Q: What is the target, and what is its site like?

A: It is the CRIM domain of human MAPKAP1, a subunit of target of rapamycin complex 2. The site is mostly loops, with acidic residues beside a hydrophobic patch. All structures and binding effects discussed here are inferred by computation, not measured.

Q: The target sequence is: QSILSVRLEQCPLQLNNPFNEYSKFDGKGHVGTTATKKIDVYLPLHSSQDRLLPMTVVTMASARVQDLIGLICWQYTSEGREPKLNDNVSAYCLHIAEDDGEVDTDFPPLDSNEPIHKFGFSTLALVEK

The starting minibinder, 73 residues long, is: SLQRRIRRAFSNGLILYNADAPSGNKTAVAIKYMLLMVQKIERLLIKDGSPENKKILEKLEEIRKILEEIRNQ

Here is the predicted structure of the unmutated complex.
Amino acid sequence: QSILSVRLEQCPLQLNNPFNEYSKFDGKGHVGTTATKKIDVYLPLHSSQDRLLPMTVVTMASARVQDLIGLICWQYTSEGREPKLNDNVSAYCLHIAEDDGEVDTDFPPLDSNEPIHKFGFSTLALVEK
Amino acid sequence: SLQRRIRRAFSNGLILYNADAPSGNKTAVAIKYMLLMVQKIERLLIKDGSPENKKILEKLEEIRKILEEIRNQ
Repeated sequence: QSILSVRLEQCPLQLNNPFNEYSKFDGKGHVGTTATKKIDVYLPLHSSQDRLLPMTVVTMASARVQDLIGLICWQYTSEGREPKLNDNVSAYCLHIAEDDGEVDTDFPPLDSNEPIHKFGFSTLALVEK
Repeated sequence: SLQRRIRRAFSNGLILYNADAPSGNKTAVAIKYMLLMVQKIERLLIKDGSPENKKILEKLEEIRKILEEIRNQ
């Protein structure tokens, strides 16, 4: 039996995740029973080779933009991704991403207080303020 | 690719307008997003650099000036 399969089931990063309160907005496992939205999130945080690959997040459709930001941070951290994020969710905003992952800075970021279901975007970028 | 990005600019601008319009003055919000969309298209055409864009850019500048005049009334 591989040690890897045990580690995947009991990821210790979830116990030390500063964003744990946002895991309640995780829509995985609720698809088809509750309204959820699937969003590809680009992470242009650093010169990481992963910045061109989106992280796919499934959010409860009832989440607000601020809650989605927290969920993105939670999933990023839970997956053990580097570099580490700022612990403060308010350090981040969401912008529209182009379909090639480039951040769209010509439009304002999504209003953090708005419910995510107001928007039809399937591709966003997490940007540090 | 330029046509696709222009189409996305219009589509995205409309989505943002619809999210913002119910909470404010509908006319002011419409002018805000029209200006943002015009400015984004101007930047896309400048980056594209094709000589045929020059006349289109002149017309977009005229439209932007009209929208600014309306906002200032």

How do they meet?

A: Every residue mentioned from 96 upward is the target's, and lower numbers are the binder's. On binder helix 1, R4, R5 and R8 form salt bridges with the acidic run E98, D99 and D100. N12, I15, L16 and A19 cover the patch formed by I96, F107, F119 and F121. On helix 2, L36 and M37 rest against F107, K40 pairs with E98, D104 and D106, and R43 with D106. This design is the initial baseline.

Q: The first trial changes D to Y at position 20 and N to D at position 25. What happens?

A: Neither D20, on helix 1, nor N25, in a loop, has a lasting target contact. The new design ranks far higher and becomes the baseline. Y20 hydrogen-bonds to the backbone of target D111 and lies against D111, E114 and F119, while D25 stays free. Elsewhere, R5 reaches E102 and L36 meets P108. The tyrosine probably helps by extending the interface, though this pair alone cannot establish that.

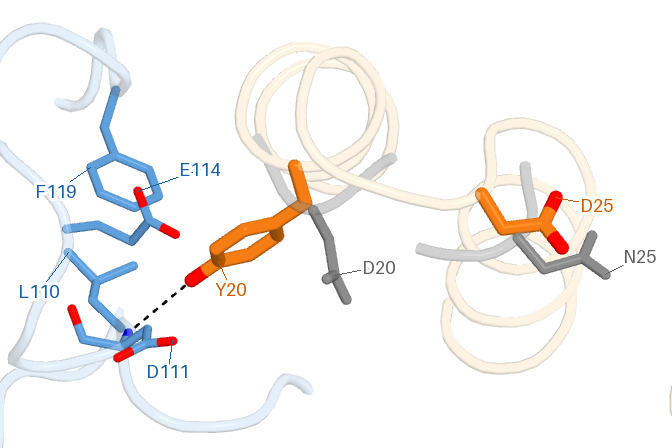
D to Y at position 20 and N to D at position 25, with old side chains gray, new ones orange, and target L110, D111, E114 and F119 blue. Dashes in these pictures mark polar contacts in a single prediction; the discussion ignores those that don't recur across predictions.

Q: What about G to V at position 13 with Y to M at position 20?

A: G13, on helix 1, only grazes target F107, and Y20 has the contacts just described. The result is a large predicted loss, so the baseline stays. V13 presses on F107, but M20 keeps only E114, and the contacts of N12 with F121 and L36 with F107 disappear. Losing the ring, crowding F107, or both could be responsible.

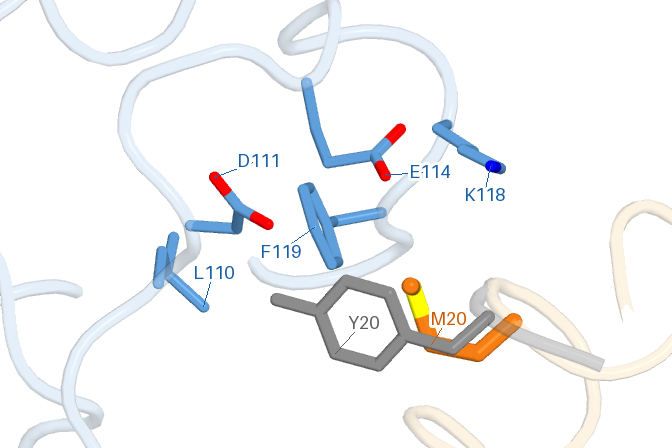
Y to M at position 20, with target L110, D111, E114, K118 and F119.

Q: And I to K at position 46?

A: I46, on helix 2, makes no stable contact with the target. The mutation ranks higher and is carried forward. K46 makes none either, so contacts do not explain the gain. Extra positive charge may suit this acidic site.

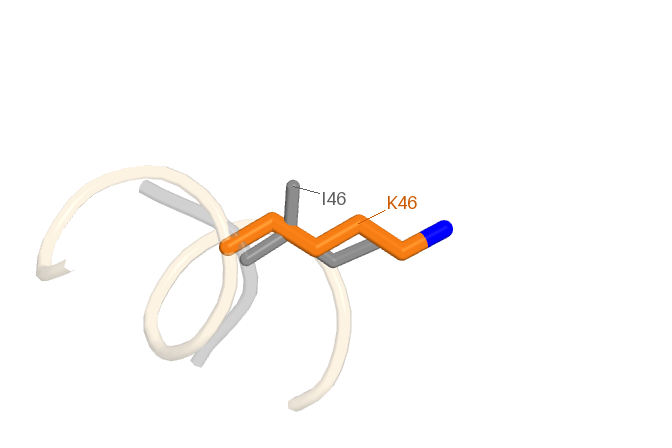
I to K at position 46, with no target residue close enough to draw.

Q: How do V to W at position 29 and Y to M at position 33 fare?

A: Both sit on helix 2, where V29 is clear of the target and Y33 leans on F107. The pair ranks far lower and is dropped. W29 finds no partner and M33 still touches F107, but L16 loses F119 and L36 loses F107. The hydrophobic packing may be disturbed, by either mutation or both.

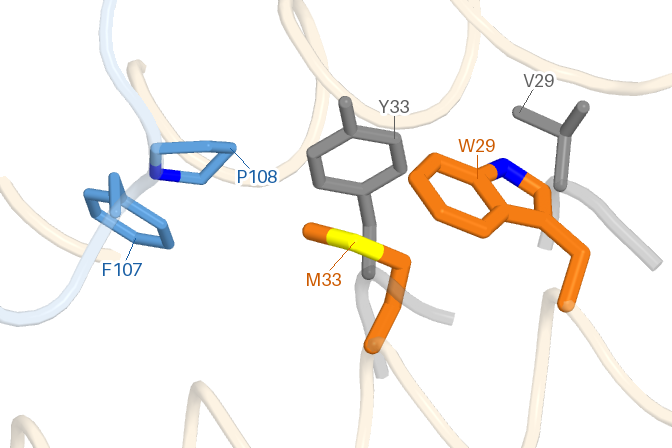
Y to M at position 33 and V to W at position 29, with target F107 and P108.

Q: What comes of N to D at position 12 and E to L at position 68?

A: N12 touches target I96 and F121, while E68, on helix 3, is outside the interface. This is a predicted gain, and both mutations enter the baseline. D12 adds F107, despite lying near the like charge of D104, and L68 makes no contact. R8 gains a salt bridge to D99, while K40 loses its bridge to D106 and its contact with F107. These mixed changes offer no clear explanation.

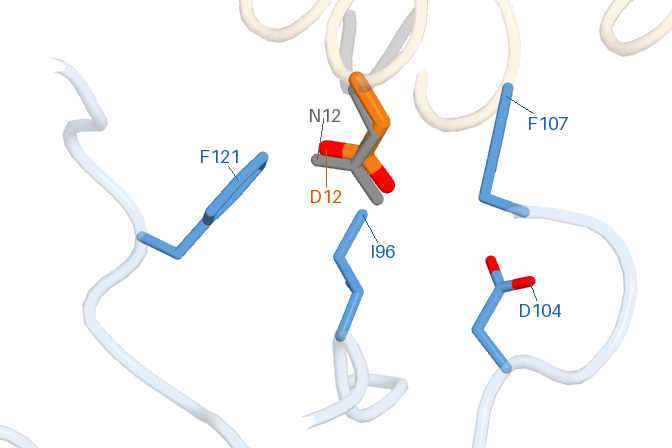
N to D at position 12, with target I96, D104, F107 and F121.

Q: What does K to R at position 32 do?

A: K32, on helix 2, has no regular target partner. The ranking is about the same, and the baseline stands. R32 merely brushes P108, so the swap probably matters little because it keeps the charge at the edge of the site.

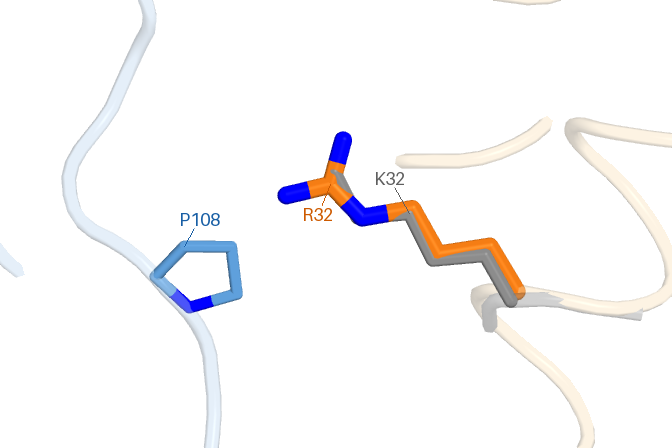
K to R at position 32, with target P108.

Q: And R to K at position 8 with L to V at position 16?

A: R8 hydrogen-bonds to the backbone of target A97 and pairs with E98 and D99. L16 nestles among F107, F119 and F121. A large predicted loss follows, and neither mutation is kept. The binder cannot be placed reliably, so its new contacts are unknown. Shortening two central side chains may weaken polar and hydrophobic anchoring together.

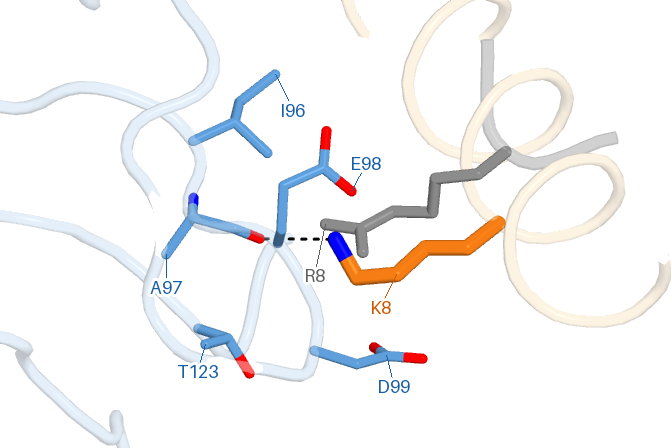
R to K at position 8, with target I96, A97, E98, D99 and T123.

Q: What about R to E at position 8 and M to V at position 37?

A: R8 holds A97, E98 and D99, and M37 touches F107. The design ranks lower and is set aside. V37 still meets F107, whereas E8 gives up the arginine's bonds and puts negative charge near E98 and D99. Repulsion is a plausible cause, although the valine may contribute.

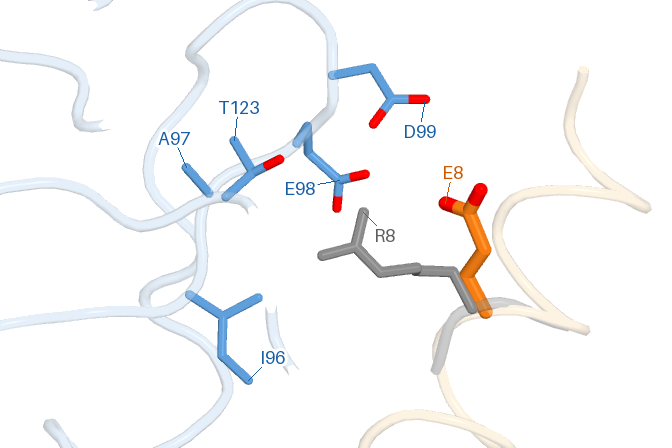
R to E at position 8, with target I96, A97, E98, D99 and T123.

Q: How does Y to E at position 20 turn out?

A: Y20 lies against target D111, E114 and F119. Replacing it brings a predicted loss, so tyrosine stays. E20 has no persistent contact, probably because it lacks the ring's packing surface and is poorly matched to acidic neighbors.

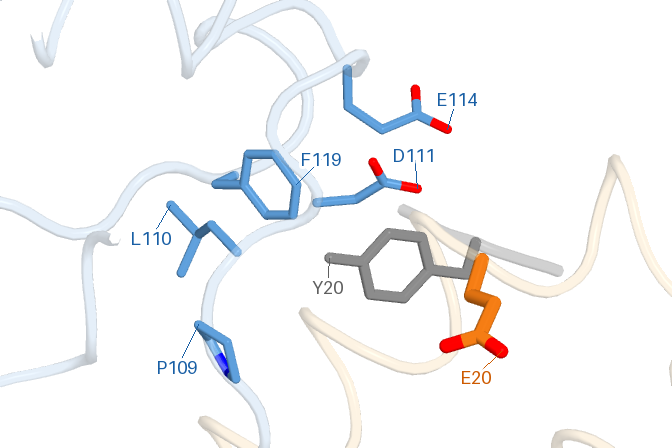
Y to E at position 20, with target P109, L110, D111, E114 and F119.

Q: What happens with L to M at position 16 and L to P at position 36?

A: L16 contacts the target's F107, F119 and F121, and L36 contacts F107 and P108. This variant ranks far lower and is discarded. M16 trades F119 for I96 and L110, and P36 keeps only F107. Along helix 2, Y33 and M37 both let go of F107. Proline tends to break helices, which could explain that wider disruption.

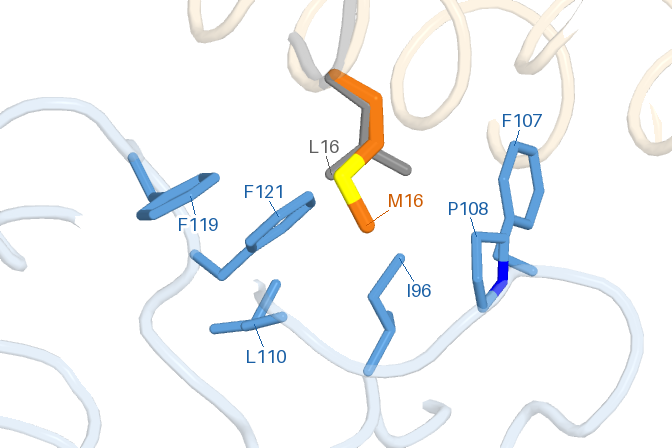
L to M at position 16, with target I96, F107, P108, L110, F119 and F121.

Q: And S to P at position 23 with L to E at position 68?

A: S23, in a loop, skims target E114 and K118, and L68 has no target contact. There is no appreciable predicted change, and the baseline holds. Neither new residue engages the target. Both positions seem tolerant, unless their effects cancel.

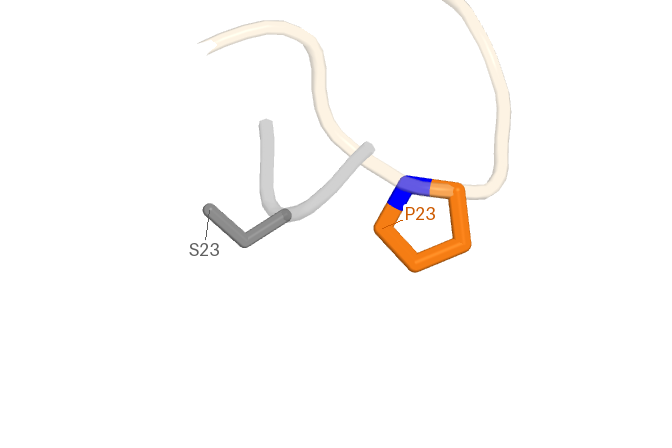
S to P at position 23, with the old binder laid onto the new pose and no target residue close enough to draw.

Q: What does D to M at position 12 give?

A: D12 sits against target I96, F107 and F121, close to D104. The design ranks about level, so aspartate remains. M12 covers the same hydrophobic residues without the like charge, but salt bridges from R5 to E98 and R8 to D99 are lost. Benefits and costs may offset each other.

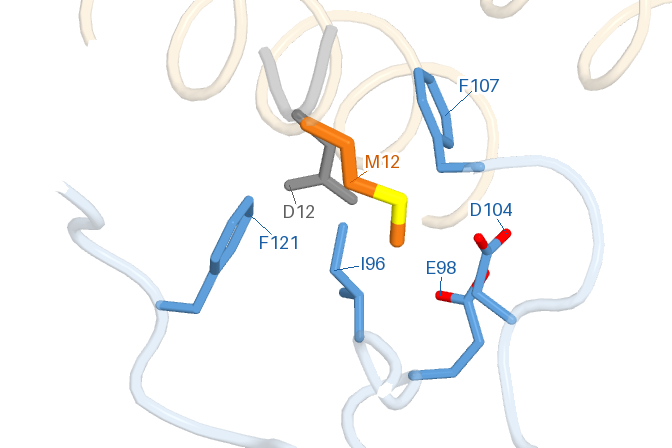
D to M at position 12, with target I96, E98, D104, F107 and F121.

Q: What about L to M at position 16 by itself?

A: L16 again starts among F107, F119 and F121. The ranking hardly moves, and leucine is retained. M16 keeps those partners and adds I96 and L110, while L36 and M37 lose F107. Methionine appears to fit, which points to the proline at position 36 as the main cause of the earlier pair's loss.

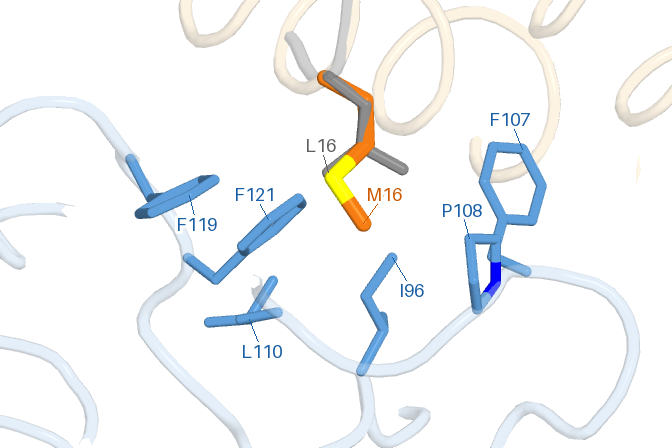
L to M at position 16, with target I96, F107, P108, L110, F119 and F121.

Q: And Y to D at position 20?

A: This exchanges the tyrosine on D111, E114 and F119 for the starting residue. It ranks lower and is not adopted. D20 has no lasting contact. Because D25 is still present, the trial isolates a contribution from Y20, probably its packing and backbone hydrogen bond.

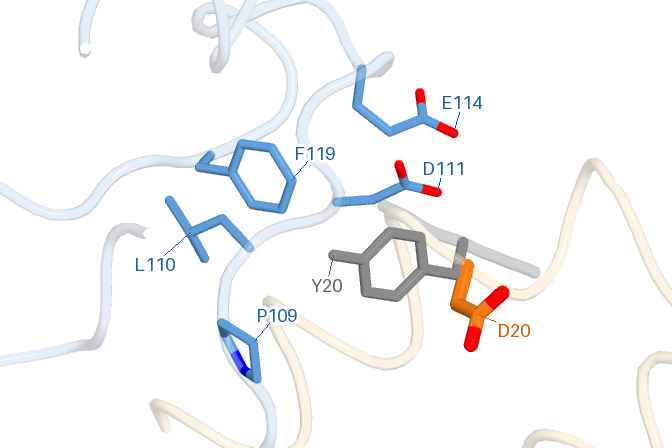
Y to D at position 20, with target P109, L110, D111, E114 and F119.

Q: How does L to H at position 36 fare?

A: L36 rests on target F107 and P108. There is a slight predicted loss, leaving the baseline in place. H36 keeps both contacts and hydrogen-bonds to the D106 backbone, but bridges from R5 to D100 and R8 to D99 disappear. The new bond may not repay those losses and the cost of burying a more polar group.

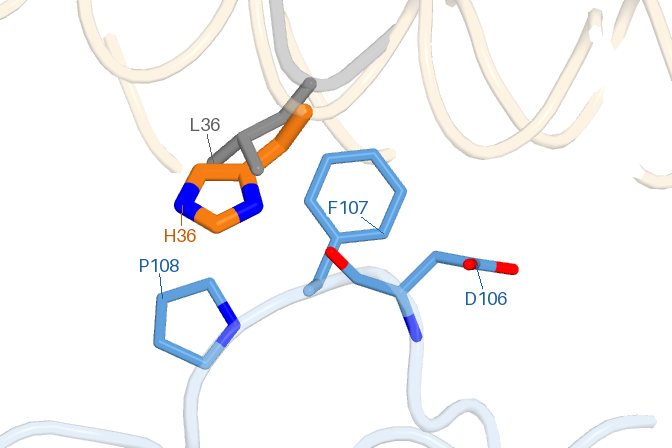
L to H at position 36, with target D106, F107 and P108.

Q: What about R to K at position 8 with S to P at position 23?

A: R8 bonds to A97, E98 and D99, and S23 lightly touches E114 and K118. The combination ranks far lower and is rejected. K8 keeps the A97 hydrogen bond and touches D99 but forms no salt bridge, and R5 loses E98. P23 makes no contact. Since that proline seemed tolerated earlier, lysine is the likelier cause, perhaps because it cannot span several partners as arginine's broad guanidinium group can.

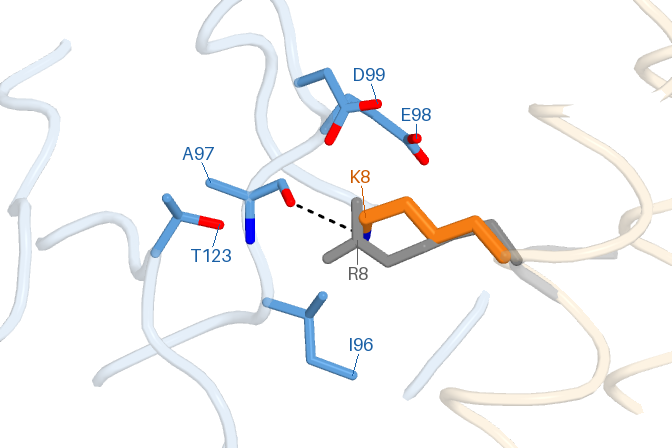
R to K at position 8, with target I96, A97, E98, D99 and T123.

Q: Which design is best overall?

A: The one from the fifth trial, which ranks far higher than the start and has a confidently predicted interface. It carries Y20, D25, K46, D12 and L68: SLQRRIRRAFSDGLILYNAYAPSGDKTAVAIKYMLLMVQKIERLLKKDGSPENKKILEKLEEIRKILLEIRNQ

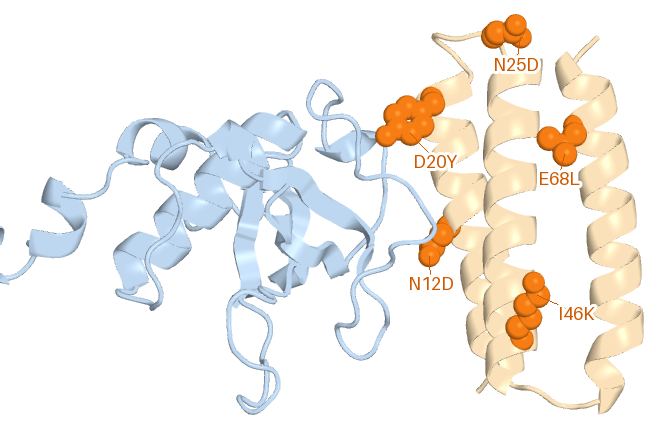
The final complex, with the target pale blue, the binder pale orange and side chains that differ from the start as orange spheres.

Q: So what does this target want from a binder?

A: The predictions favor positive side chains facing its acidic loop, especially arginine at binder position 8, accompanied by R4, R5, K40 and R43. They favor tyrosine at position 20, reaching target D111, E114 and F119. Over the hydrophobic patch, they favor leucine or methionine at position 16, with Y33, L36 and M37 around target F107, while position 12 accepts aspartate or methionine. They argue against acidic residues at position 20, proline at position 36 and, mildly, histidine there. Lysine or glutamate at position 8 also looks best avoided, though that evidence comes from paired mutations.